# Nanobody substitutions at the surface of holo-[acyl-carrier-protein] synthase

The target was holo-[acyl-carrier-protein] synthase from Nevskiaceae: MIWGIGVDILRQERIQKVWDRHGEKFADKILGDAERAEFALNQKPVRYLAMAFAAKEAFSKALGTGFRDELGFRDAGVVREANGRPVLIYSPVLKALLSSKGISGGHVSLSDEGGMICAMVVLETAS

The starting nanobody, numbered sequentially along its chain: EVQLVESGGGVVQPGGSLRLSCVASRIPEFYFSMAWYRQTPGNQRDWLATISKSGSTYYADSVKGRFTVSRDNAKNTVYLQMNSLRPEDTALYYCRDVIFDYWGQGTLVTVSS

Computed backbone of the complex, before any changes:
Amino acid sequence: MIWGIGVDILRQERIQKVWDRHGEKFADKILGDAERAEFALNQKPVRYLAMAFAAKEAFSKALGTGFRDELGFRDAGVVREANGRPVLIYSPVLKALLSSKGISGGHVSLSDEGGMICAMVVLETAS
Amino acid sequence: EVQLVESGGGVVQPGGSLRLSCVASRIPEFYFSMAWYRQTPGNQRDWLATISKSGSTYYADSVKGRFTVSRDNAKNTVYLQMNSLRPEDTALYYCRDVIFDYWGQGTLVTVSS
Repeated sequence: MIWGIGVDILRQERIQKVWDRHGEKFADKILGDAERAEFALNQKPVRYLAMAFAAKEAFSKALGTGFRDELGFRDAGVVREANGRPVLIYSPVLKALLSSKGISGGHVSLSDEGGMICAMVVLETAS
Repeated sequence: EVQLVESGGGVVQPGGSLRLSCVASRIPEFYFSMAWYRQTPGNQRDWLATISKSGSTYYADSVKGRFTVSRDNAKNTVYLQMNSLRPEDTALYYCRDVIFDYWGQGTLVTVSS
């Protein structure tokens, strides 16, 4: 069963402006450790950050909680499998929250075209 | 440097309404998630509401249905409309930039007869 759905769209240019102003400080604020490891090797840092940000926004909408002290941008992330498939990852705190809500899994899809990023998250409940 | 300035606090009777404003100055064109908190002396700040860059809103159970967060990106302003105020809503109210952890200085709301 679908527990929740979230979609986010944003222009990469919006993230480019934040990157130009803050650089690595922005990455430090939004990326968890596994994402930082991927980011460090990525040849398109602004695109990576835009994809990550959109996915985190889509996740927040799917979950319906918003971001706050106990649930920040670093707690939900997206990394790639060897074949390039994006997968959601969760901090221990977020994993416990998801379990308390009966959420058994989640999926993420990302696309971009002409500087526009789209991210979609689907959260599942155990049937 | 981003500065957040809250305003609109004051003294109001129980059942009354207030609208708080949070203006971001200097380089405000990229509000991501913005949040409202309140604090009473000797206590930690309590989360009240969050508004995302796209306008999605989220509320603490204690204020849901009474408080409404909104934003006007053209004015770099986030609002908190507070209705049906109670004496326990008396607090210092802060806005916060959730990503960069900028905080305002706060605006005082007092709900009393």

None of these binders was made or assayed, so every structure and binding effect below is a prediction.

## CDR2 and the end of CDR3

The first mutant, p.Tyr102Leu, was predicted to be tolerated, and the starting design remained the incumbent. In the binder's CDR3, Tyr102 had only grazed target His22 and Lys25. Leucine made no lasting contact, but there had apparently been little to lose.

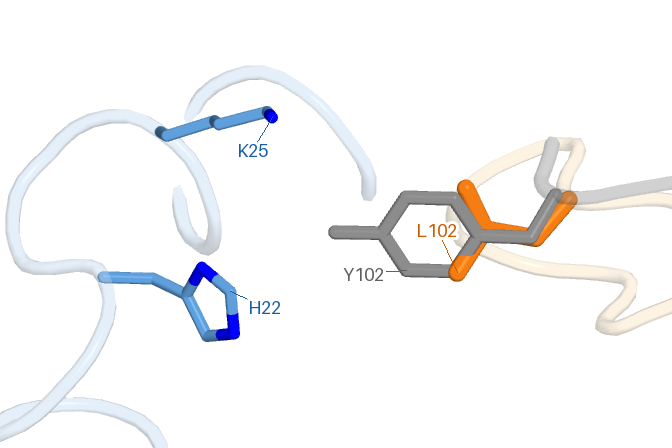
p.Tyr102Leu near target His22 and Lys25, with the old side chain in gray, the new one in orange and target residues in blue. These views use one predicted model apiece and draw its polar contacts as dashes; the text counts only contacts that most of the models share.

With p.Lys53Gln, computed binding stayed about level. Lys53, in the binder's CDR2, had formed a salt bridge with target Asp8, hydrogen-bonded to the Ile9 backbone and rested against Leu10, Arg14 and Phe53. Glutamine kept only the contact with target Phe53. Lysine's benefits may have been offset by the cost of holding a positive charge beside Arg14.

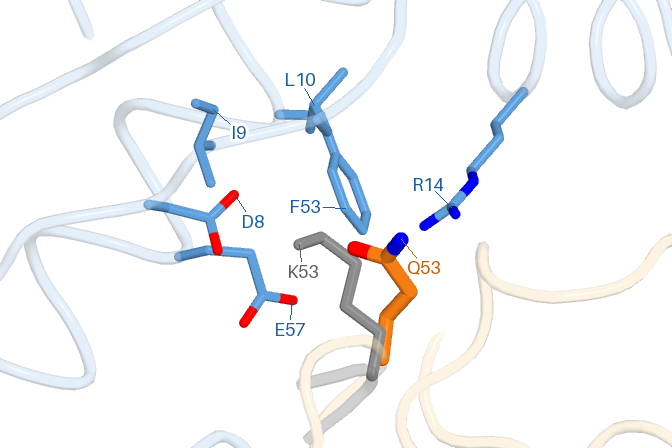
p.Lys53Gln with target Asp8, Ile9, Leu10, Arg14 and Phe53.

The double substitution p.Lys53Arg/p.Tyr102Phe also left the modelled interaction essentially unchanged. Arginine reproduced lysine's bonds to target Asp8 and Ile9, along with the awkward proximity to Arg14, while binder Phe102 found no stable partner. The incumbent stayed.

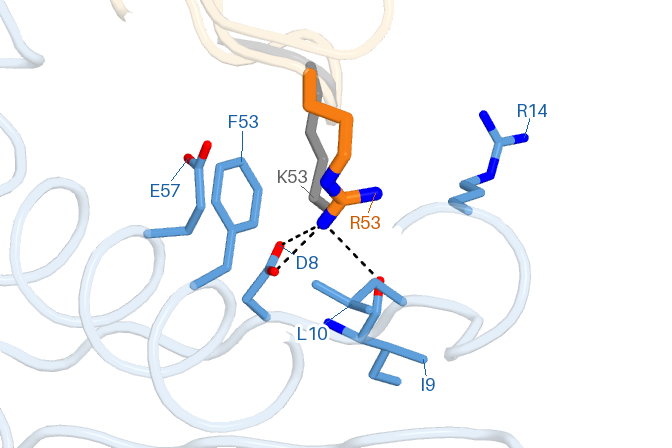
p.Lys53Arg with target Asp8, Ile9, Leu10 and Arg14.

Computed binding went down with p.Tyr58Asn. The CDR2 tyrosine had lain along the target loop at Gly64, Thr65 and Gly66, whereas asparagine reached only Thr65. Glycines leave the backbone exposed, and a broad ring probably covered that surface better than a small amide could.

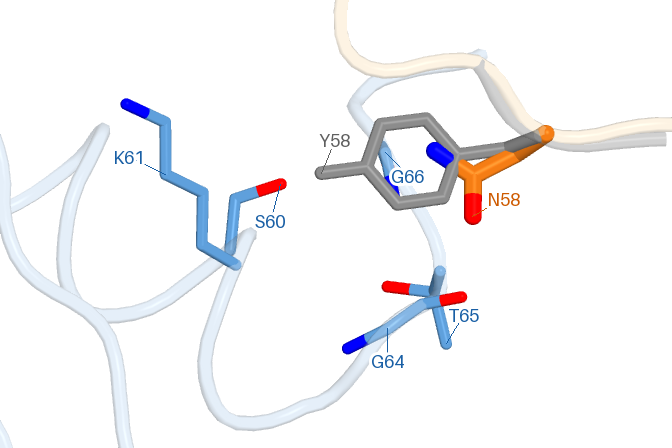
p.Tyr58Asn beside target Gly64, Thr65 and Gly66.

## The target's helical face and neighboring loop

p.Phe32Lys was predicted to be severely damaging. Phe32, in the binder's CDR1, had nestled among target Ile15, Val18, Phe26 and Phe53. Lysine held on to none of them, and binder Ile99 also lost touch with target Ile30. A charged group was presumably a poor match for so hydrophobic a patch.

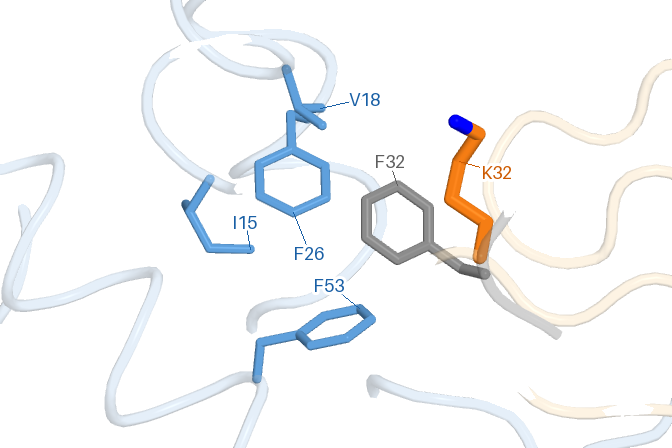
p.Phe32Lys with target Ile15, Val18, Phe26 and Phe53.

For p.Ser52Asn, the prediction was neutral. The CDR2 serine had brushed target Glu57, and asparagine brushed Glu57 and Lys61 without engaging either firmly, so the incumbent was kept.

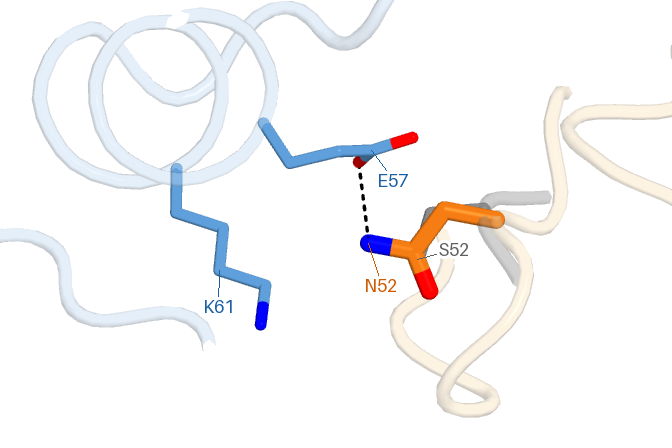
p.Ser52Asn near target Glu57 and Lys61.

The modelled interaction got weaker with p.Phe32Trp/p.Ser54Thr. Tryptophan still met target Ile15, Val18 and Phe53 but missed Phe26. In CDR2, threonine lost the hydrogen bond that serine had made to target Lys61. Either the bulkier ring or the missing bond could have been responsible.

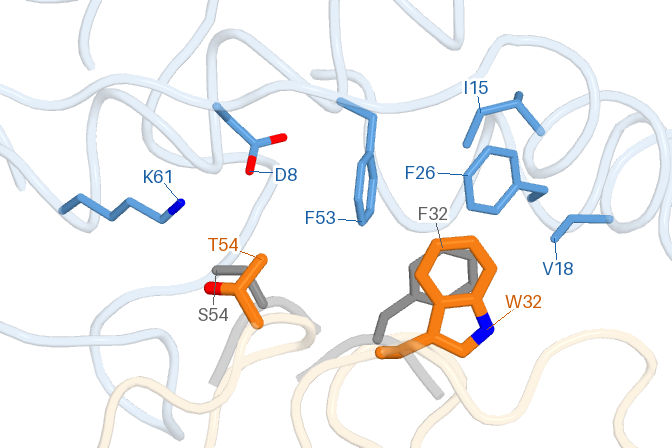
p.Phe32Trp/p.Ser54Thr with target Ile15, Val18, Phe26, Phe53 and Lys61.

p.Thr50Ile/p.Ser52Asp was computed to be tolerated, though it did not displace the incumbent. Isoleucine could not replace the CDR2 threonine's hydrogen bond to the target Phe67 backbone, and aspartate put a negative charge near target Glu57. Binder Glu29 gained contact with target Lys17, but the contacts did not clearly explain why the result held steady.

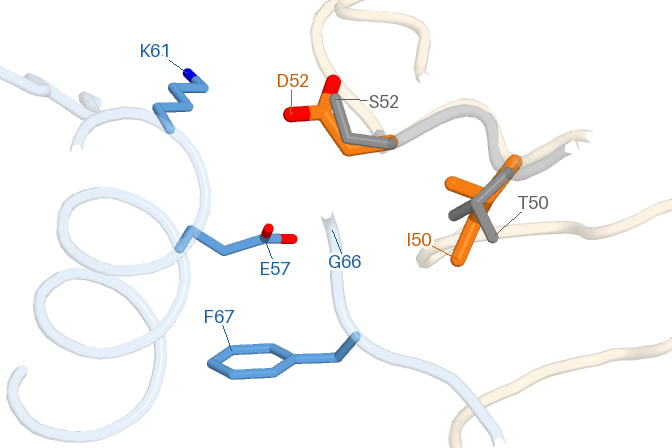
p.Thr50Ile/p.Ser52Asp with target Glu57 and Phe67.

The mutant p.Phe30Trp/p.Ile99Arg was computed to be highly unfavorable, and it could not be placed reliably on the target. In the incumbent, Phe30 of CDR1 had leaned on target Arg14 and Val18, while Ile99 of CDR3 sat among Phe26, Lys29, Ile30, Phe53 and Phe73. Forcing arginine into those largely nonpolar surroundings was a plausible cause, although the tryptophan may have contributed.

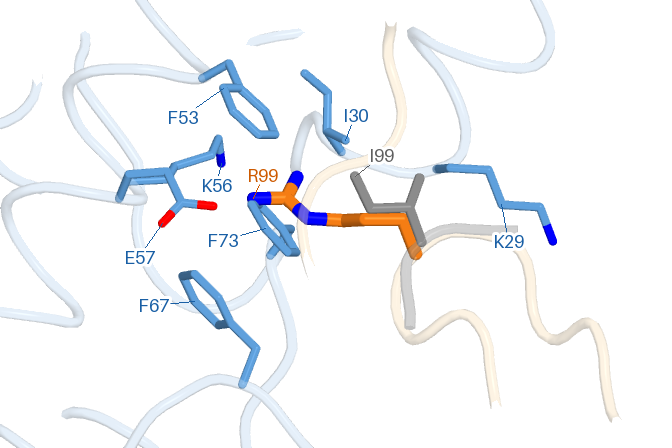
p.Ile99Arg, laid onto the earlier design's pose, with target Lys29, Ile30, Phe53 and Phe73.

p.Lys53Trp/p.Ile99Trp lowered computed binding. Binder Trp53 traded the bonds to target Asp8 and Ile9 for packing against Arg14, Ile15, Phe53 and Glu57. Binder Trp99 kept its aromatic partners but lost target Lys29 and Ile30. The binder's Phe32 and Thr50 also shed contacts, suggesting that the added bulk disturbed the wider fit.

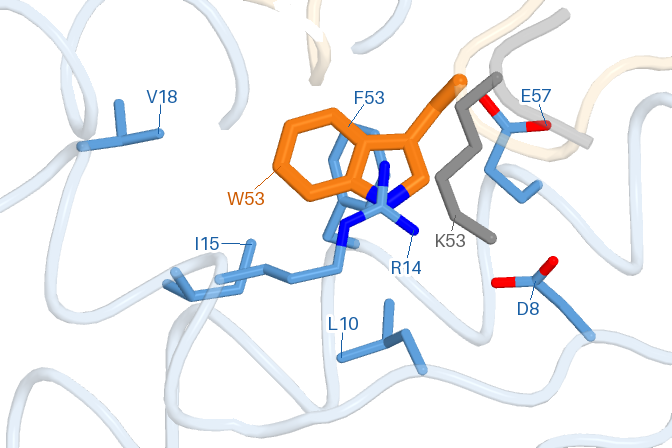
p.Lys53Trp with target Asp8, Arg14, Ile15, Phe53 and Glu57.

## The target loop from Gly64 to Asp69

p.Arg96Ile made no appreciable difference to predicted binding, and the incumbent stood. It removed the CDR3 salt bridge to target Asp69, and binder Tyr37 lost its hydrogen bond to that side chain too. A new hydrogen bond from binder Tyr102 to target Lys25 may have compensated, or the bridge may have been worth little, as exposed ones often are.

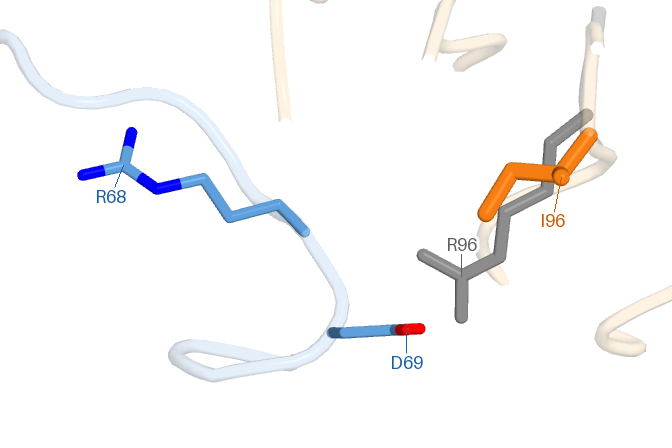
p.Arg96Ile near target Arg68 and Asp69.

p.Tyr58Ile was predicted to be damaging. Isoleucine touched target Gly64 and Thr65 but fell short of Gly66. Together with the asparagine result, this suggested that the loop favored tyrosine's flat, extended shape, and that hydrophobicity alone was not enough.

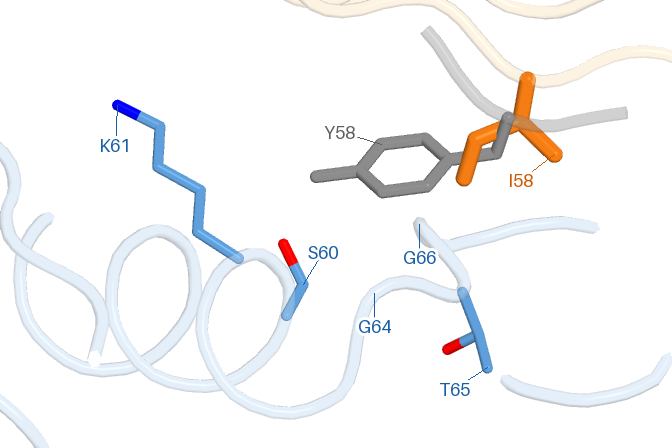
p.Tyr58Ile beside target Gly64, Thr65 and Gly66.

## The hydrophobic patch and its rim

With p.Phe32Leu/p.Ile99Val, computed binding went up, and this mutant became the incumbent. Binder Leu32 retained target Val18, Phe26 and Phe53, and Val99 retained Phe26 and Phe73. Although both touched less of the target than their predecessors, binder Ser33 now reached target Phe73 and Tyr102 hydrogen-bonded to Lys25. Smaller nonpolar side chains may have let the loops settle more comfortably, but neither substitution was tried alone.

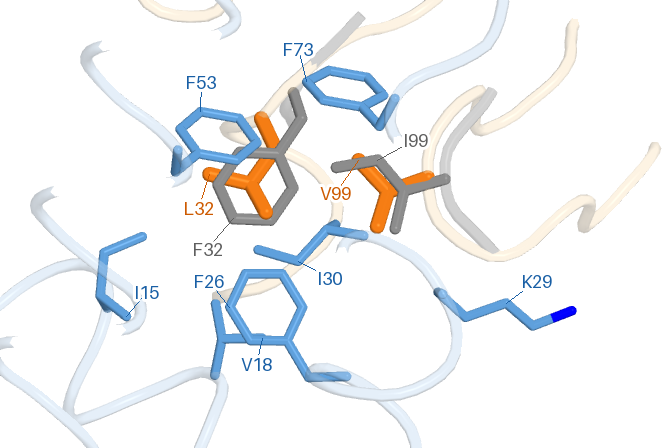
p.Phe32Leu/p.Ile99Val with target Val18, Phe26, Phe53 and Phe73.

Against that new incumbent, p.Lys53Ser/p.Phe100Asp made the modelled interaction much weaker. Serine exchanged the bonds to target Asp8 and Ile9 for a hydrogen bond to Glu57. Phe100 of CDR3 had spread across target Val18, His22, Lys25, Phe26 and Lys29, whereas aspartate engaged only Lys29, through a salt bridge. Because glutamine had shown that binder Lys53 was replaceable, losing the ring seemed the likelier cause, though this was not isolated.

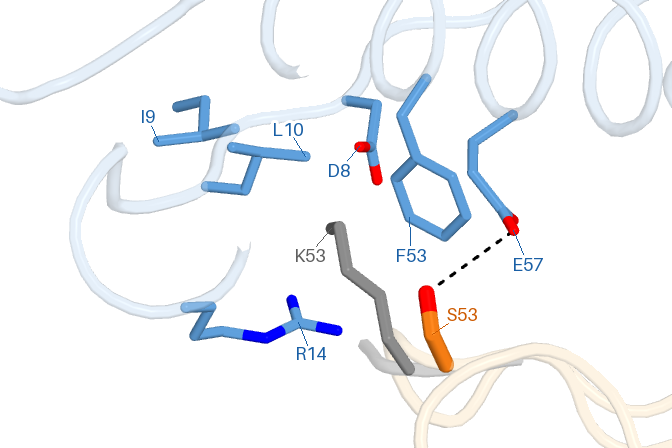
p.Lys53Ser with target Asp8, Ile9, Phe53 and Glu57.

p.Ser56Ala/p.Tyr102Leu was predicted to be tolerated and was not carried forward. Alanine in CDR2 skimmed target Lys61 just as serine had. Leucine gave up the hydrogen bond to target Lys25, and binder Asp101 lost a salt bridge to Lys29, so these polar contacts appeared dispensable.

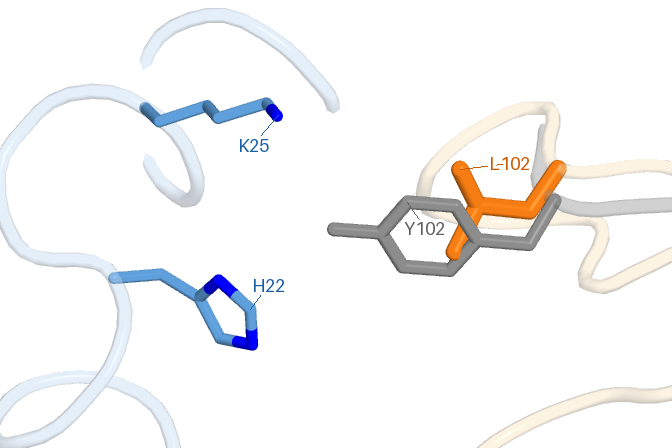
p.Tyr102Leu near target His22 and Lys25.

## CDR2 and the middle of CDR3

p.Tyr58Asp was computed to be unfavorable. Aspartate lost target Gly64 but kept Thr65 and Gly66, hydrogen-bonded to the Gly66 backbone and formed a salt bridge with Arg68. These bonds evidently did not make up for the tyrosine ring, perhaps because a carboxylate pays heavily to shed water.

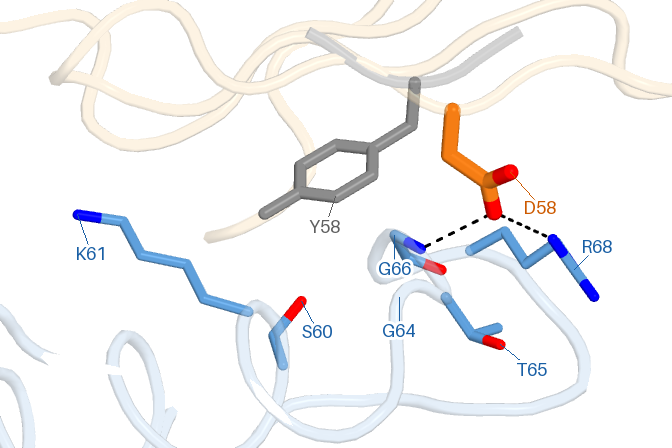
p.Tyr58Asp with target Gly64, Thr65, Gly66 and Arg68.

Computed binding dropped sharply with p.Tyr58His/p.Phe100Lys, and no dependable arrangement of the complex emerged. The mutant shrank the ring that had covered the target's glycine loop and put a positive charge where binder Phe100 had met target Lys25 and Lys29. Both changes could have hurt, and their shares could not be separated.

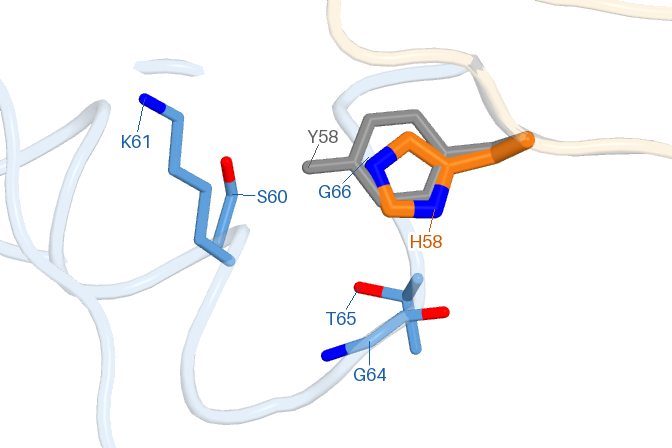
p.Tyr58His, laid onto the earlier design's pose, with target Gly64, Thr65 and Gly66.

p.Lys53His was predicted to be advantageous and became the incumbent. In place of lysine's salt bridge and its bond to the target Ile9 backbone, histidine hydrogen-bonded to both Asp8 and Arg14. Its backbone also bonded to Arg14, and it fitted against target Leu10, Phe53 and Glu57. A compact, mostly neutral ring that can donate and accept hydrogen bonds probably suited these mixed charges, making connections that glutamine had missed. The gain came despite binder Ser54 and Asp101 losing their bonds to target Lys61 and Lys29, respectively.

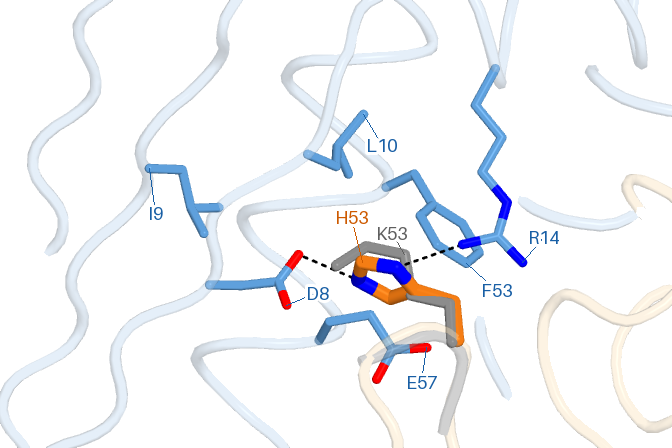
p.Lys53His with target Asp8, Leu10, Arg14, Phe53 and Glu57.

With p.Val98Leu, the modelled interaction was about as strong as before, and the incumbent stayed. The CDR3 valine had contacted target Phe67 and Phe73, while leucine kept only Phe67. Binder Ser33 gained a hydrogen bond to target Glu57 as Tyr37 lost one to the Asp69 backbone, which may have been an even trade.

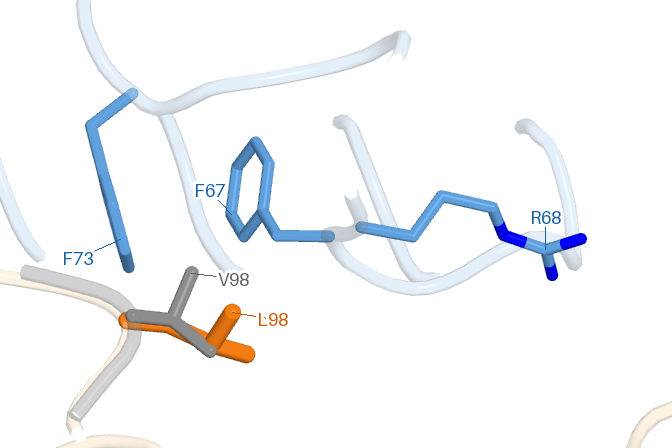
p.Val98Leu with target Phe67 and Phe73.

## What the predictions favored at this site

The best design overall carried p.Phe32Leu/p.Lys53His/p.Ile99Val. Its predicted binding was far stronger than that of the starting nanobody, and its interface was modelled with confidence.

Its sequence was: EVQLVESGGGVVQPGGSLRLSCVASRIPEFYLSMAWYRQTPGNQRDWLATISHSGSTYYADSVKGRFTVSRDNAKNTVYLQMNSLRPEDTALYYCRDVVFDYWGQGTLVTVSS

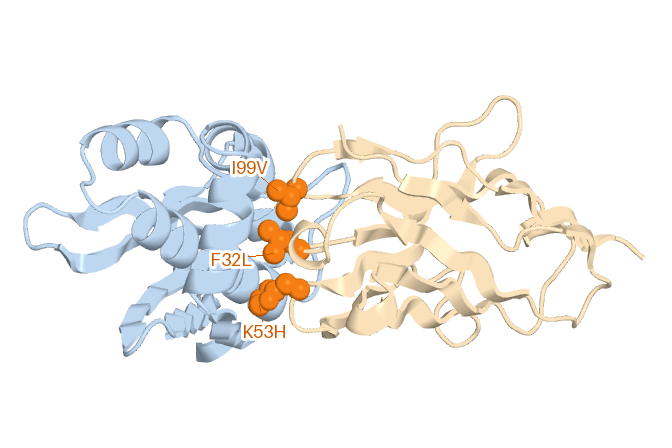
The whole final complex, with the target in pale blue, the binder in pale orange and side chains that differ from the start as orange spheres.

The predictions favored modestly sized nonpolar side chains at binder positions 32 and 99, facing the target patch of Ile15, Val18, Phe26, Phe53 and Phe73. Leucine and valine worked best as a pair, while mutants with a positive charge or tryptophan at either position fared worse. They also favored keeping binder Phe100 against the target's His22 to Lys29 stretch, although its charged replacements were only tried alongside other substitutions.

In CDR2, the preference was for histidine at 53, linking target Asp8 and Arg14, and for tyrosine at 58, covering Gly64 to Gly66. Binder positions 50, 52, 56, 96, 98 and 102 tolerated the replacements tried. The main things to avoid, by these predictions, were charge or excess bulk in the hydrophobic patch and giving up a well-seated aromatic ring for a salt bridge.